Engineer: The target is a TetR-family transcriptional regulator from an unclassified Pseudobutyrivibrio, and the binder is a nanobody. Residues are numbered sequentially along each chain. No assay stands behind any of this: the structures are computed, and every effect on binding is a model's prediction.

Target sequence: MARRKKEEAIVHQERIAEAAMELFKTKGISNTKMDEIAAAAGYGKATLYVYFKNKQEIISFLAYYSFSKLKDAIVQAVEVGNERKEIFLGVCKSIESFEKDYPDFFRMSLGNVTESIEPESKWAKFTYEVGEEINKIIIQYLEDGVSSRVFSKIDNYYEGIFRIWGMVSGLIMISGSKENYLKSETSFDREKFLEEGYVKIYETLLL

Starting nanobody: DVQLVESGGGLVQPGGSLRLSCAASESTIKYYAMAWYRQGPGEQRELVAVIFTSGGTDYADSVKGRFTISRDNAKNMVYLLMSNLRPEDTAVYYCNRLLRTPWGQGTQVTVSS

The two are predicted to dock like this:
Amino acid sequence: MARRKKEEAIVHQERIAEAAMELFKTKGISNTKMDEIAAAAGYGKATLYVYFKNKQEIISFLAYYSFSKLKDAIVQAVEVGNERKEIFLGVCKSIESFEKDYPDFFRMSLGNVTESIEPESKWAKFTYEVGEEINKIIIQYLEDGVSSRVFSKIDNYYEGIFRIWGMVSGLIMISGSKENYLKSETSFDREKFLEEGYVKIYETLLL
Amino acid sequence: DVQLVESGGGLVQPGGSLRLSCAASESTIKYYAMAWYRQGPGEQRELVAVIFTSGGTDYADSVKGRFTISRDNAKNMVYLLMSNLRPEDTAVYYCNRLLRTPWGQGTQVTVSS
């Protein structure tokens, strides 16, 4: 096994977490064992336990890590985009990529996030805080549009962002779950379906 | 690529206080939880304090009640107020976005009688 360079703990944690995520996609969380995660990440079993006490802590870290990746993508979309529609579509694509890369955590984000992770874990607190950071970014985006008279008035911004989250996530989920059915019934192109859906959601915001 | 410059370290007697500062090159730090880390001689870098964008904070057990993290997003600044310093707090202190690389130069804090 190739020797790992001496690196920061977070680099090792990320490598272990990403290996775990690939196993979770392939065989499911309950069927994945710590020994398998260690081997997939290129570590001995003892080295894995230096960074994580058990599988539950890896799952808790992954919740934080995946939400952090989503936040990074959203920040990039809002900072790089030149106009409101472009920014909105970039945020939608960030959520789409989040589902593709972290499907178990995408589904978890639509339900009770704490059911699969220990509520007293620091990673649960960090995950909650990252979620609030994402909410704040999206709320500010909406506030800017309302104050510029581009978007219609929004009475409750938390409800506003969760309606958008629900609509975008719903399109992602149903187009994935029903892809084979839709292809059998029509000339279905999921990418086009999603792009057109995101545009329609954006249009609901306009004054 | 955010550049972070730590300052405010120095030599201090046990029981003393110091205030560390972290200046960021970009306003994008406003989107991130910010943290102070430290690395003692021959030790791994450890997380000391976190401040979230909500204003919520978290501290290592070894510094609870003695250290206070704060931020000023308008000035792109993060601070660590360290009180009742102990020899065990001797380290190079680094500022960063929570759980991110790369690292700045850090600022040396030495607590010695």

How does the starting design sit?

Analyst: In the model, all three CDRs meet a mostly helical surface of the target. From CDR3, Leu98 and Leu99 reach a greasy patch: Leu98 touches target Tyr64 and Phe126, and Leu99 touches Ile10, Tyr64 and Trp123. Arg100 forms a salt bridge with target Asp72. In CDR2, Phe52 lies against Phe126 and Glu129, Thr53 meets Glu133 and Lys136, and Asp58 pairs with Lys125. In CDR1, Tyr31 contacts Lys71, Val75, Glu79 and Ile137, while the backbone of Ala33 hydrogen-bonds to Glu133. Framework Arg45 pairs with Glu8. This is the first incumbent.

Engineer: Round one is in CDR2: Phe52 to Tyr. What does the added hydroxyl do?

Analyst: It is predicted to be tolerated, with no real change, so the incumbent stays. Phe52 packs against target Phe126 and Glu129; Tyr52 keeps Glu129 but trades Phe126 for Lys125. Nearby hydrogen bonds from Ser54 and Thr57 disappear. Tyrosine is still a large aromatic, which probably explains the small effect.

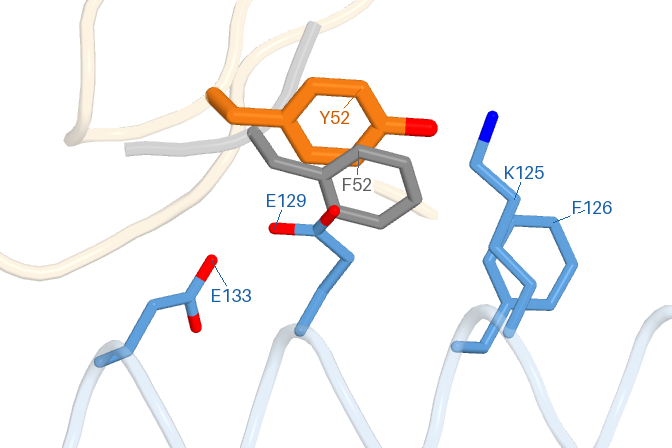
Phe52 to Tyr, with the old side chain in gray, the new one in orange and target residues Lys125, Phe126, Glu129 and Glu133 in blue. Throughout, dashed lines are the polar contacts of just the one model drawn; some don't hold up in repeat predictions, and the text doesn't count them.

Engineer: Next, CDR3: Leu99 to Val, a slightly shorter side chain.

Analyst: This change is predicted to be very damaging, and the incumbent stays. Leu99 touches target Ile10, Tyr64 and Trp123; Val99 keeps the first two and loses Trp123. Leu47 and Val50 pick up contacts with Phe126, but the model does not treat that as compensation. The likely reason is size: valine fills less of the greasy patch.

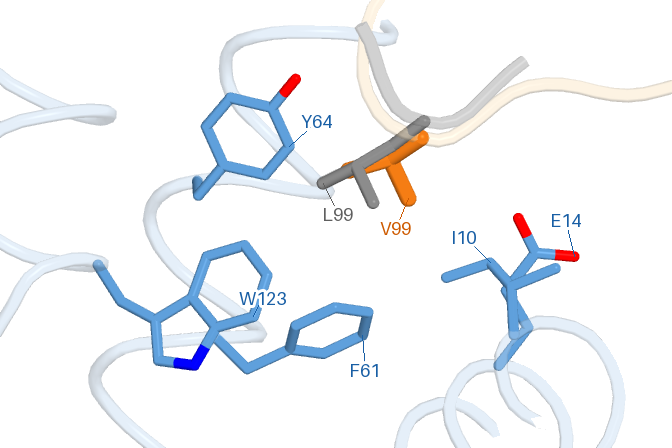
Leu99 to Val, shown with target residues Ile10, Glu14, Phe61, Tyr64 and Trp123.

Engineer: One position earlier, Leu98 to Ile?

Analyst: Predicted affinity hardly moves, so the incumbent is unchanged. Both side chains pack on target Tyr64 and Phe126, and Leu47 and Leu99 each gain a neighbour. Isoleucine is as large and as greasy as leucine, so an even result seems reasonable.

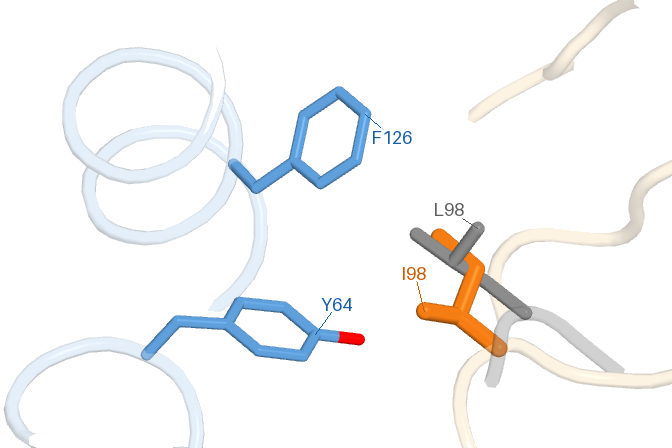
Leu98 to Ile, shown with target residues Tyr64 and Phe126.

Engineer: Now two changes together: Tyr31 to Trp in CDR1 and Phe52 to Tyr in CDR2.

Analyst: The pair is expected neither to help nor to hurt, and the incumbent stays. Trp31 keeps its backbone bond to target Lys71, its packing on Val75 and Ile137 and its hydrogen bond to Glu79, and it adds Gln140. Tyr52 holds Phe126 and Glu129, though the Ser54 and Thr57 hydrogen bonds go again. Both positions stay aromatic, which may be why little shifts.

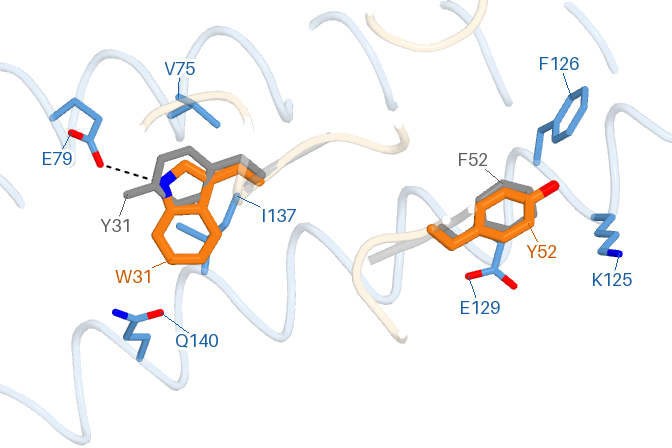
Tyr31 to Trp and Phe52 to Tyr, shown with target residues Val75, Glu79, Lys125, Phe126, Glu129, Ile137 and Gln140.

Engineer: Another pair: Phe52 to Tyr, this time with Arg100 to Tyr in CDR3.

Analyst: This is a much poorer predicted binder, so neither change is kept. Arg100 has its salt bridge with target Asp72, while Tyr100 has no steady target contact. Arg97 takes over the pairing with Asp72, and Trp103 reaches Glu8. Since Phe52 to Tyr alone is tolerated, suspicion falls on Tyr100, perhaps because of its bulk, though the pair could also clash as a combination.

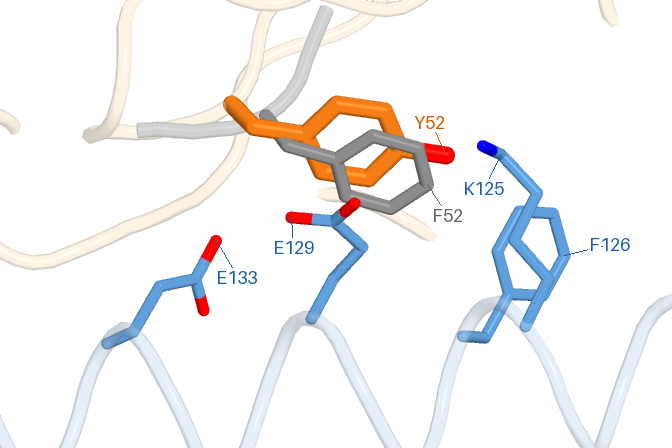
Phe52 to Tyr from this paired change, shown with target residues Lys125, Phe126, Glu129 and Glu133.

Engineer: What about Arg100 to Lys, keeping the positive charge?

Analyst: It is predicted to bind about as tightly as the incumbent, which stays. Lys100 keeps the salt bridge with target Asp72, as its like charge would suggest. Around it, Thr28 loses its contact with Glu79, Tyr32 its hydrogen bond to Asp72, and the bond to Glu133 passes from the backbone of Ala33 to that of Thr53.

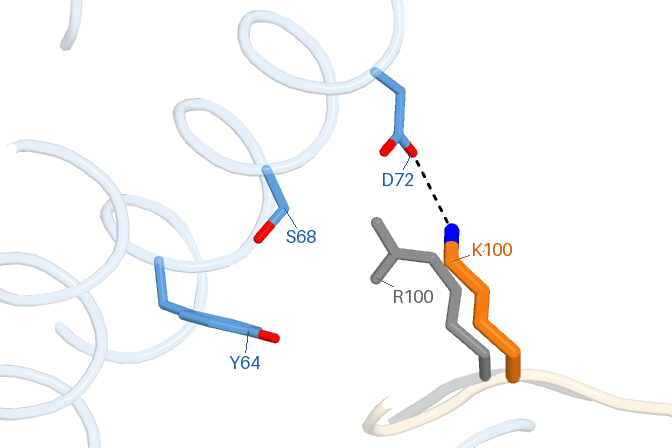
Arg100 to Lys, shown with target residues Tyr64, Ser68 and Asp72.

Engineer: Two acids at once: Thr53 to Glu in CDR2 and Leu99 to Asp in CDR3.

Analyst: The pair is predicted to be severely damaging, and the incumbent stays. The model no longer settles on a reliable way of docking, so there are no new contacts to read. In the incumbent, Thr53 sits by target Glu133 and Leu99 lies in the greasy patch. An acid is a poor match for either setting, but the round cannot say which change does the harm.

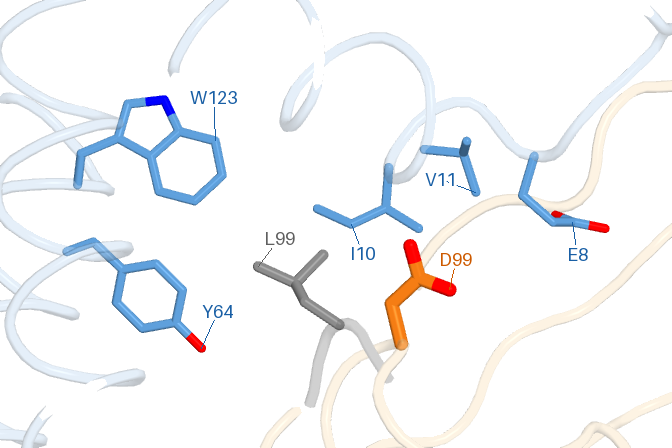
Leu99 to Asp, laid onto the earlier design's pose, with target residues Glu8, Ile10, Val11, Tyr64 and Trp123.

Engineer: Back to CDR1: Tyr31 to Ile, greasy but not aromatic.

Analyst: It is a poorer predicted binder, by a plain margin, and is not carried forward. Ile31 keeps the backbone bond to target Lys71 and the packing on Val75, but loses Glu79 and Ile137. Contacts from Thr28, Tyr32 and Ala33 vanish too. Isoleucine is probably too small to cover what the aromatic ring covers.

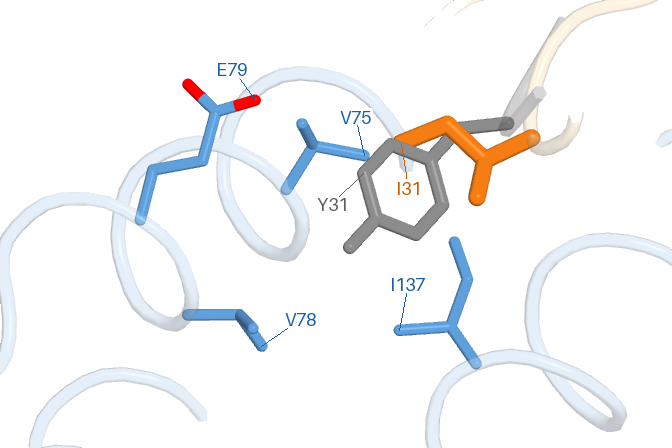
Tyr31 to Ile, shown with target residues Val75, Val78, Glu79 and Ile137.

Engineer: Asp58 to Glu in CDR2, the same charge on a longer arm?

Analyst: No meaningful difference is predicted, and the incumbent holds. Glu58 still forms the salt bridge with target Lys125 and packs against it as well, while the backbone bond from Thr57 to that lysine is lost. The retained negative charge likely matters more than the extra length.

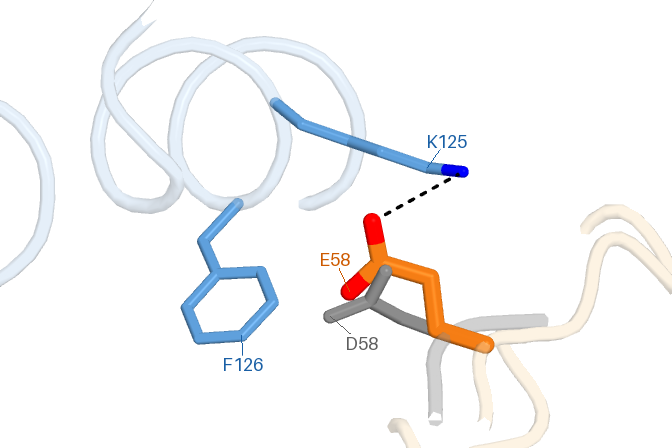
Asp58 to Glu, shown with target residues Lys125 and Phe126.

Engineer: Ala33 to Lys, in CDR1?

Analyst: Predicted affinity decreases sharply, so alanine remains. Ala33 offers only a backbone hydrogen bond to target Glu133, and with Lys33 the model finds no dependable pose. Lysine's charge could in principle suit Glu133, so size is the likelier problem: a long side chain replaces a very small one.

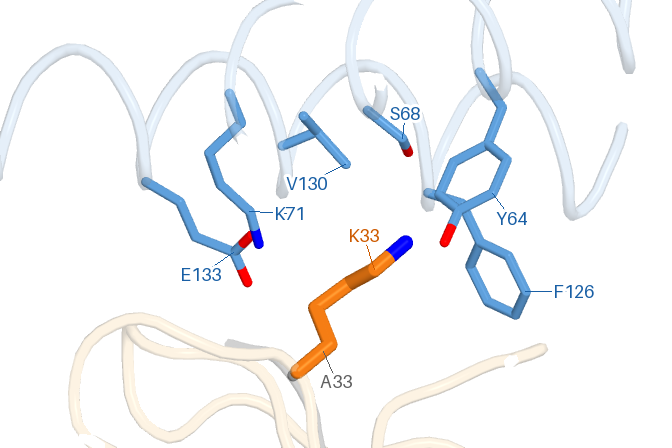
Ala33 to Lys, laid onto the earlier design's pose, with target residues Tyr64, Ser68, Lys71, Phe126, Val130 and Glu133.

Engineer: Phe52 again, now to Lys.

Analyst: This is expected to hurt badly, and phenylalanine stays. Its packing on target Phe126 and Glu129 has no readable replacement, because the docking is again uncertain. Lysine might attract Glu129, but it cannot supply an aromatic face for Phe126, which may be what counts.

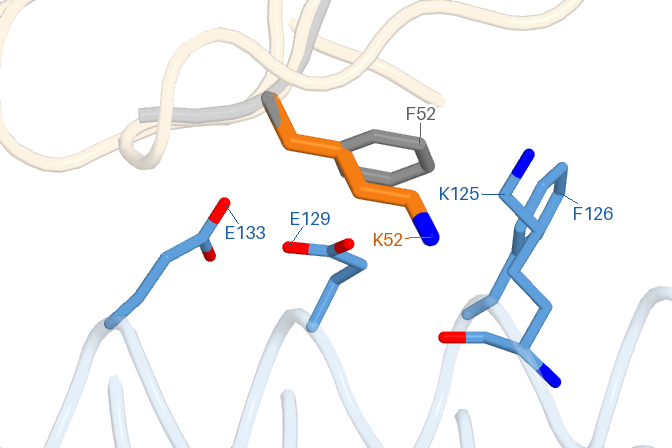
Phe52 to Lys, laid onto the earlier design's pose, with target residues Lys125, Phe126, Glu129 and Glu133.

Engineer: Leu99 to Phe, then, a larger side chain at that CDR3 position?

Analyst: It is predicted to be advantageous, and Phe99 is carried into a new incumbent. It keeps all three of leucine's partners, target Ile10, Tyr64 and Trp123, and adds Phe126. Hydrogen bonds from Ala33, Ser54 and Thr57 drop out, yet the prediction still improves. A bigger aromatic side chain probably fills the greasy patch better.

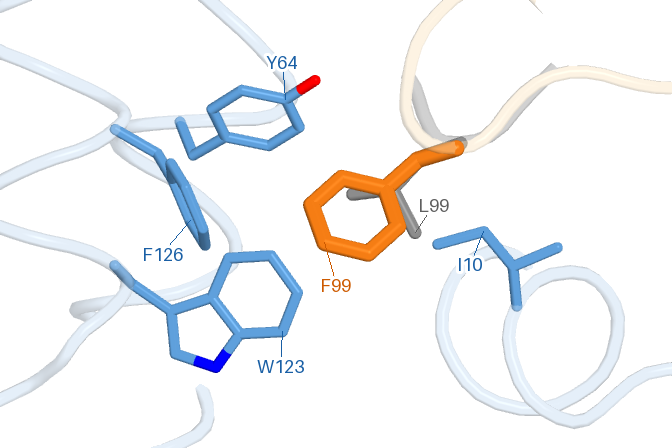
Leu99 to Phe, shown with target residues Ile10, Tyr64, Trp123 and Phe126.

Engineer: On that new incumbent, Arg100 to Asp, which reverses the charge.

Analyst: Predicted affinity increases, and Asp100 joins Phe99 in the incumbent. The contacts do not readily explain it: the salt bridge with target Asp72 is gone, and Asp100 has no steady partner. In CDR2, Phe52 and the backbone of Thr53 now reach Glu133, and Ser54 bonds to Glu129, but whether those gains drive the result is unclear.

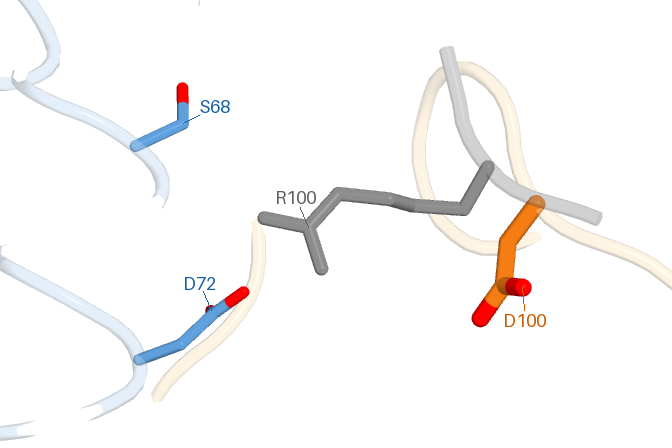
Arg100 to Asp, shown with target residues Ser68 and Asp72.

Engineer: A further pair: Thr53 to Ser in CDR2 and Asp100 to Ser in CDR3.

Analyst: The pair is predicted to bind more tightly, so both serines enter the incumbent beside Phe99. Ser53 keeps threonine's contacts with target Glu133 and Lys136 and adds a side-chain hydrogen bond to Glu133. Ser100, like Asp100, has no steady contact. Val50 gains Phe126, while Tyr31 loses its bond to Glu79. The new polar contact may help, but the credit cannot be divided.

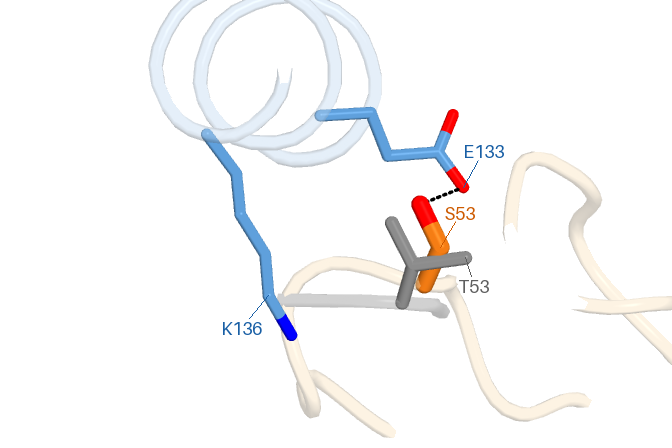
Thr53 to Ser from this paired change, shown with target residues Glu133 and Lys136.

Engineer: And Tyr31 to Phe, dropping the hydroxyl?

Analyst: It is predicted to be neutral, so tyrosine stays. Phe31 has the same contacts as Tyr31 in this incumbent: the backbone bond to target Lys71 and packing on Val75, Glu79 and Ile137. The ring seems to matter more than the hydroxyl.

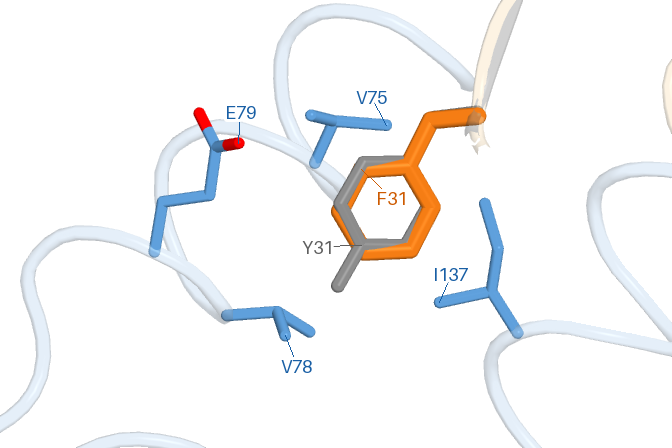
Tyr31 to Phe, shown with target residues Val75, Val78, Glu79 and Ile137.

Engineer: Where does that leave the best design?

Analyst: It is the starting nanobody with Thr53 to Ser, Leu99 to Phe and Arg100 to Ser, and it is a far better predicted binder than the start.

Final design: DVQLVESGGGLVQPGGSLRLSCAASESTIKYYAMAWYRQGPGEQRELVAVIFSSGGTDYADSVKGRFTISRDNAKNMVYLLMSNLRPEDTAVYYCNRLFSTPWGQGTQVTVSS

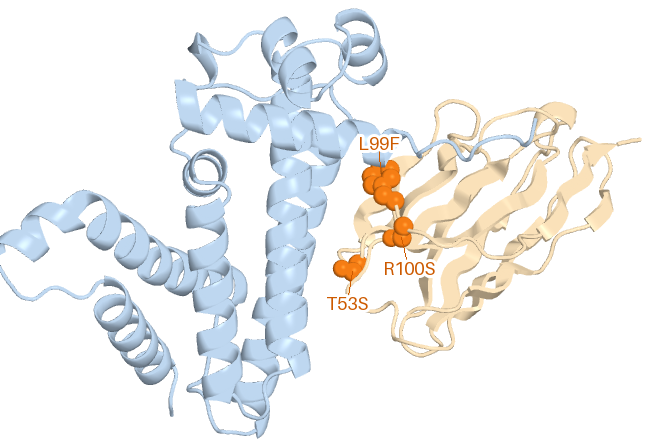
The whole final complex, with the target in pale blue, the binder in pale orange and the side chains that differ from the start as orange spheres.

Engineer: So what does this target want from a binder?

Analyst: The predictions favor a large, greasy side chain at position 99, set among target Ile10, Tyr64, Trp123 and Phe126. Phenylalanine beats leucine there, and valine falls well short. Position 98 accepts leucine or isoleucine. Positions 52 and 31 favor aromatics: lysine at 52 and isoleucine at 31 both cost predicted affinity.

Around that core, polarity and size matter. An acid at 58 suits target Lys125. A small polar residue at 53 suits Glu133 and Lys136, though serine's advantage over threonine is untested alone. Position 33 is best left small, judging by lysine's failure.

Position 100 is the puzzle. A salt bridge to Asp72 looks dispensable, since aspartate improves on arginine without one, and serine does well alongside the change at 53. Tyrosine there is best avoided, though it was seen only in a pair. The acids at 53 and 99 also failed together, so the blame between them stays open, but a charge in the greasy patch looks like a poor bet.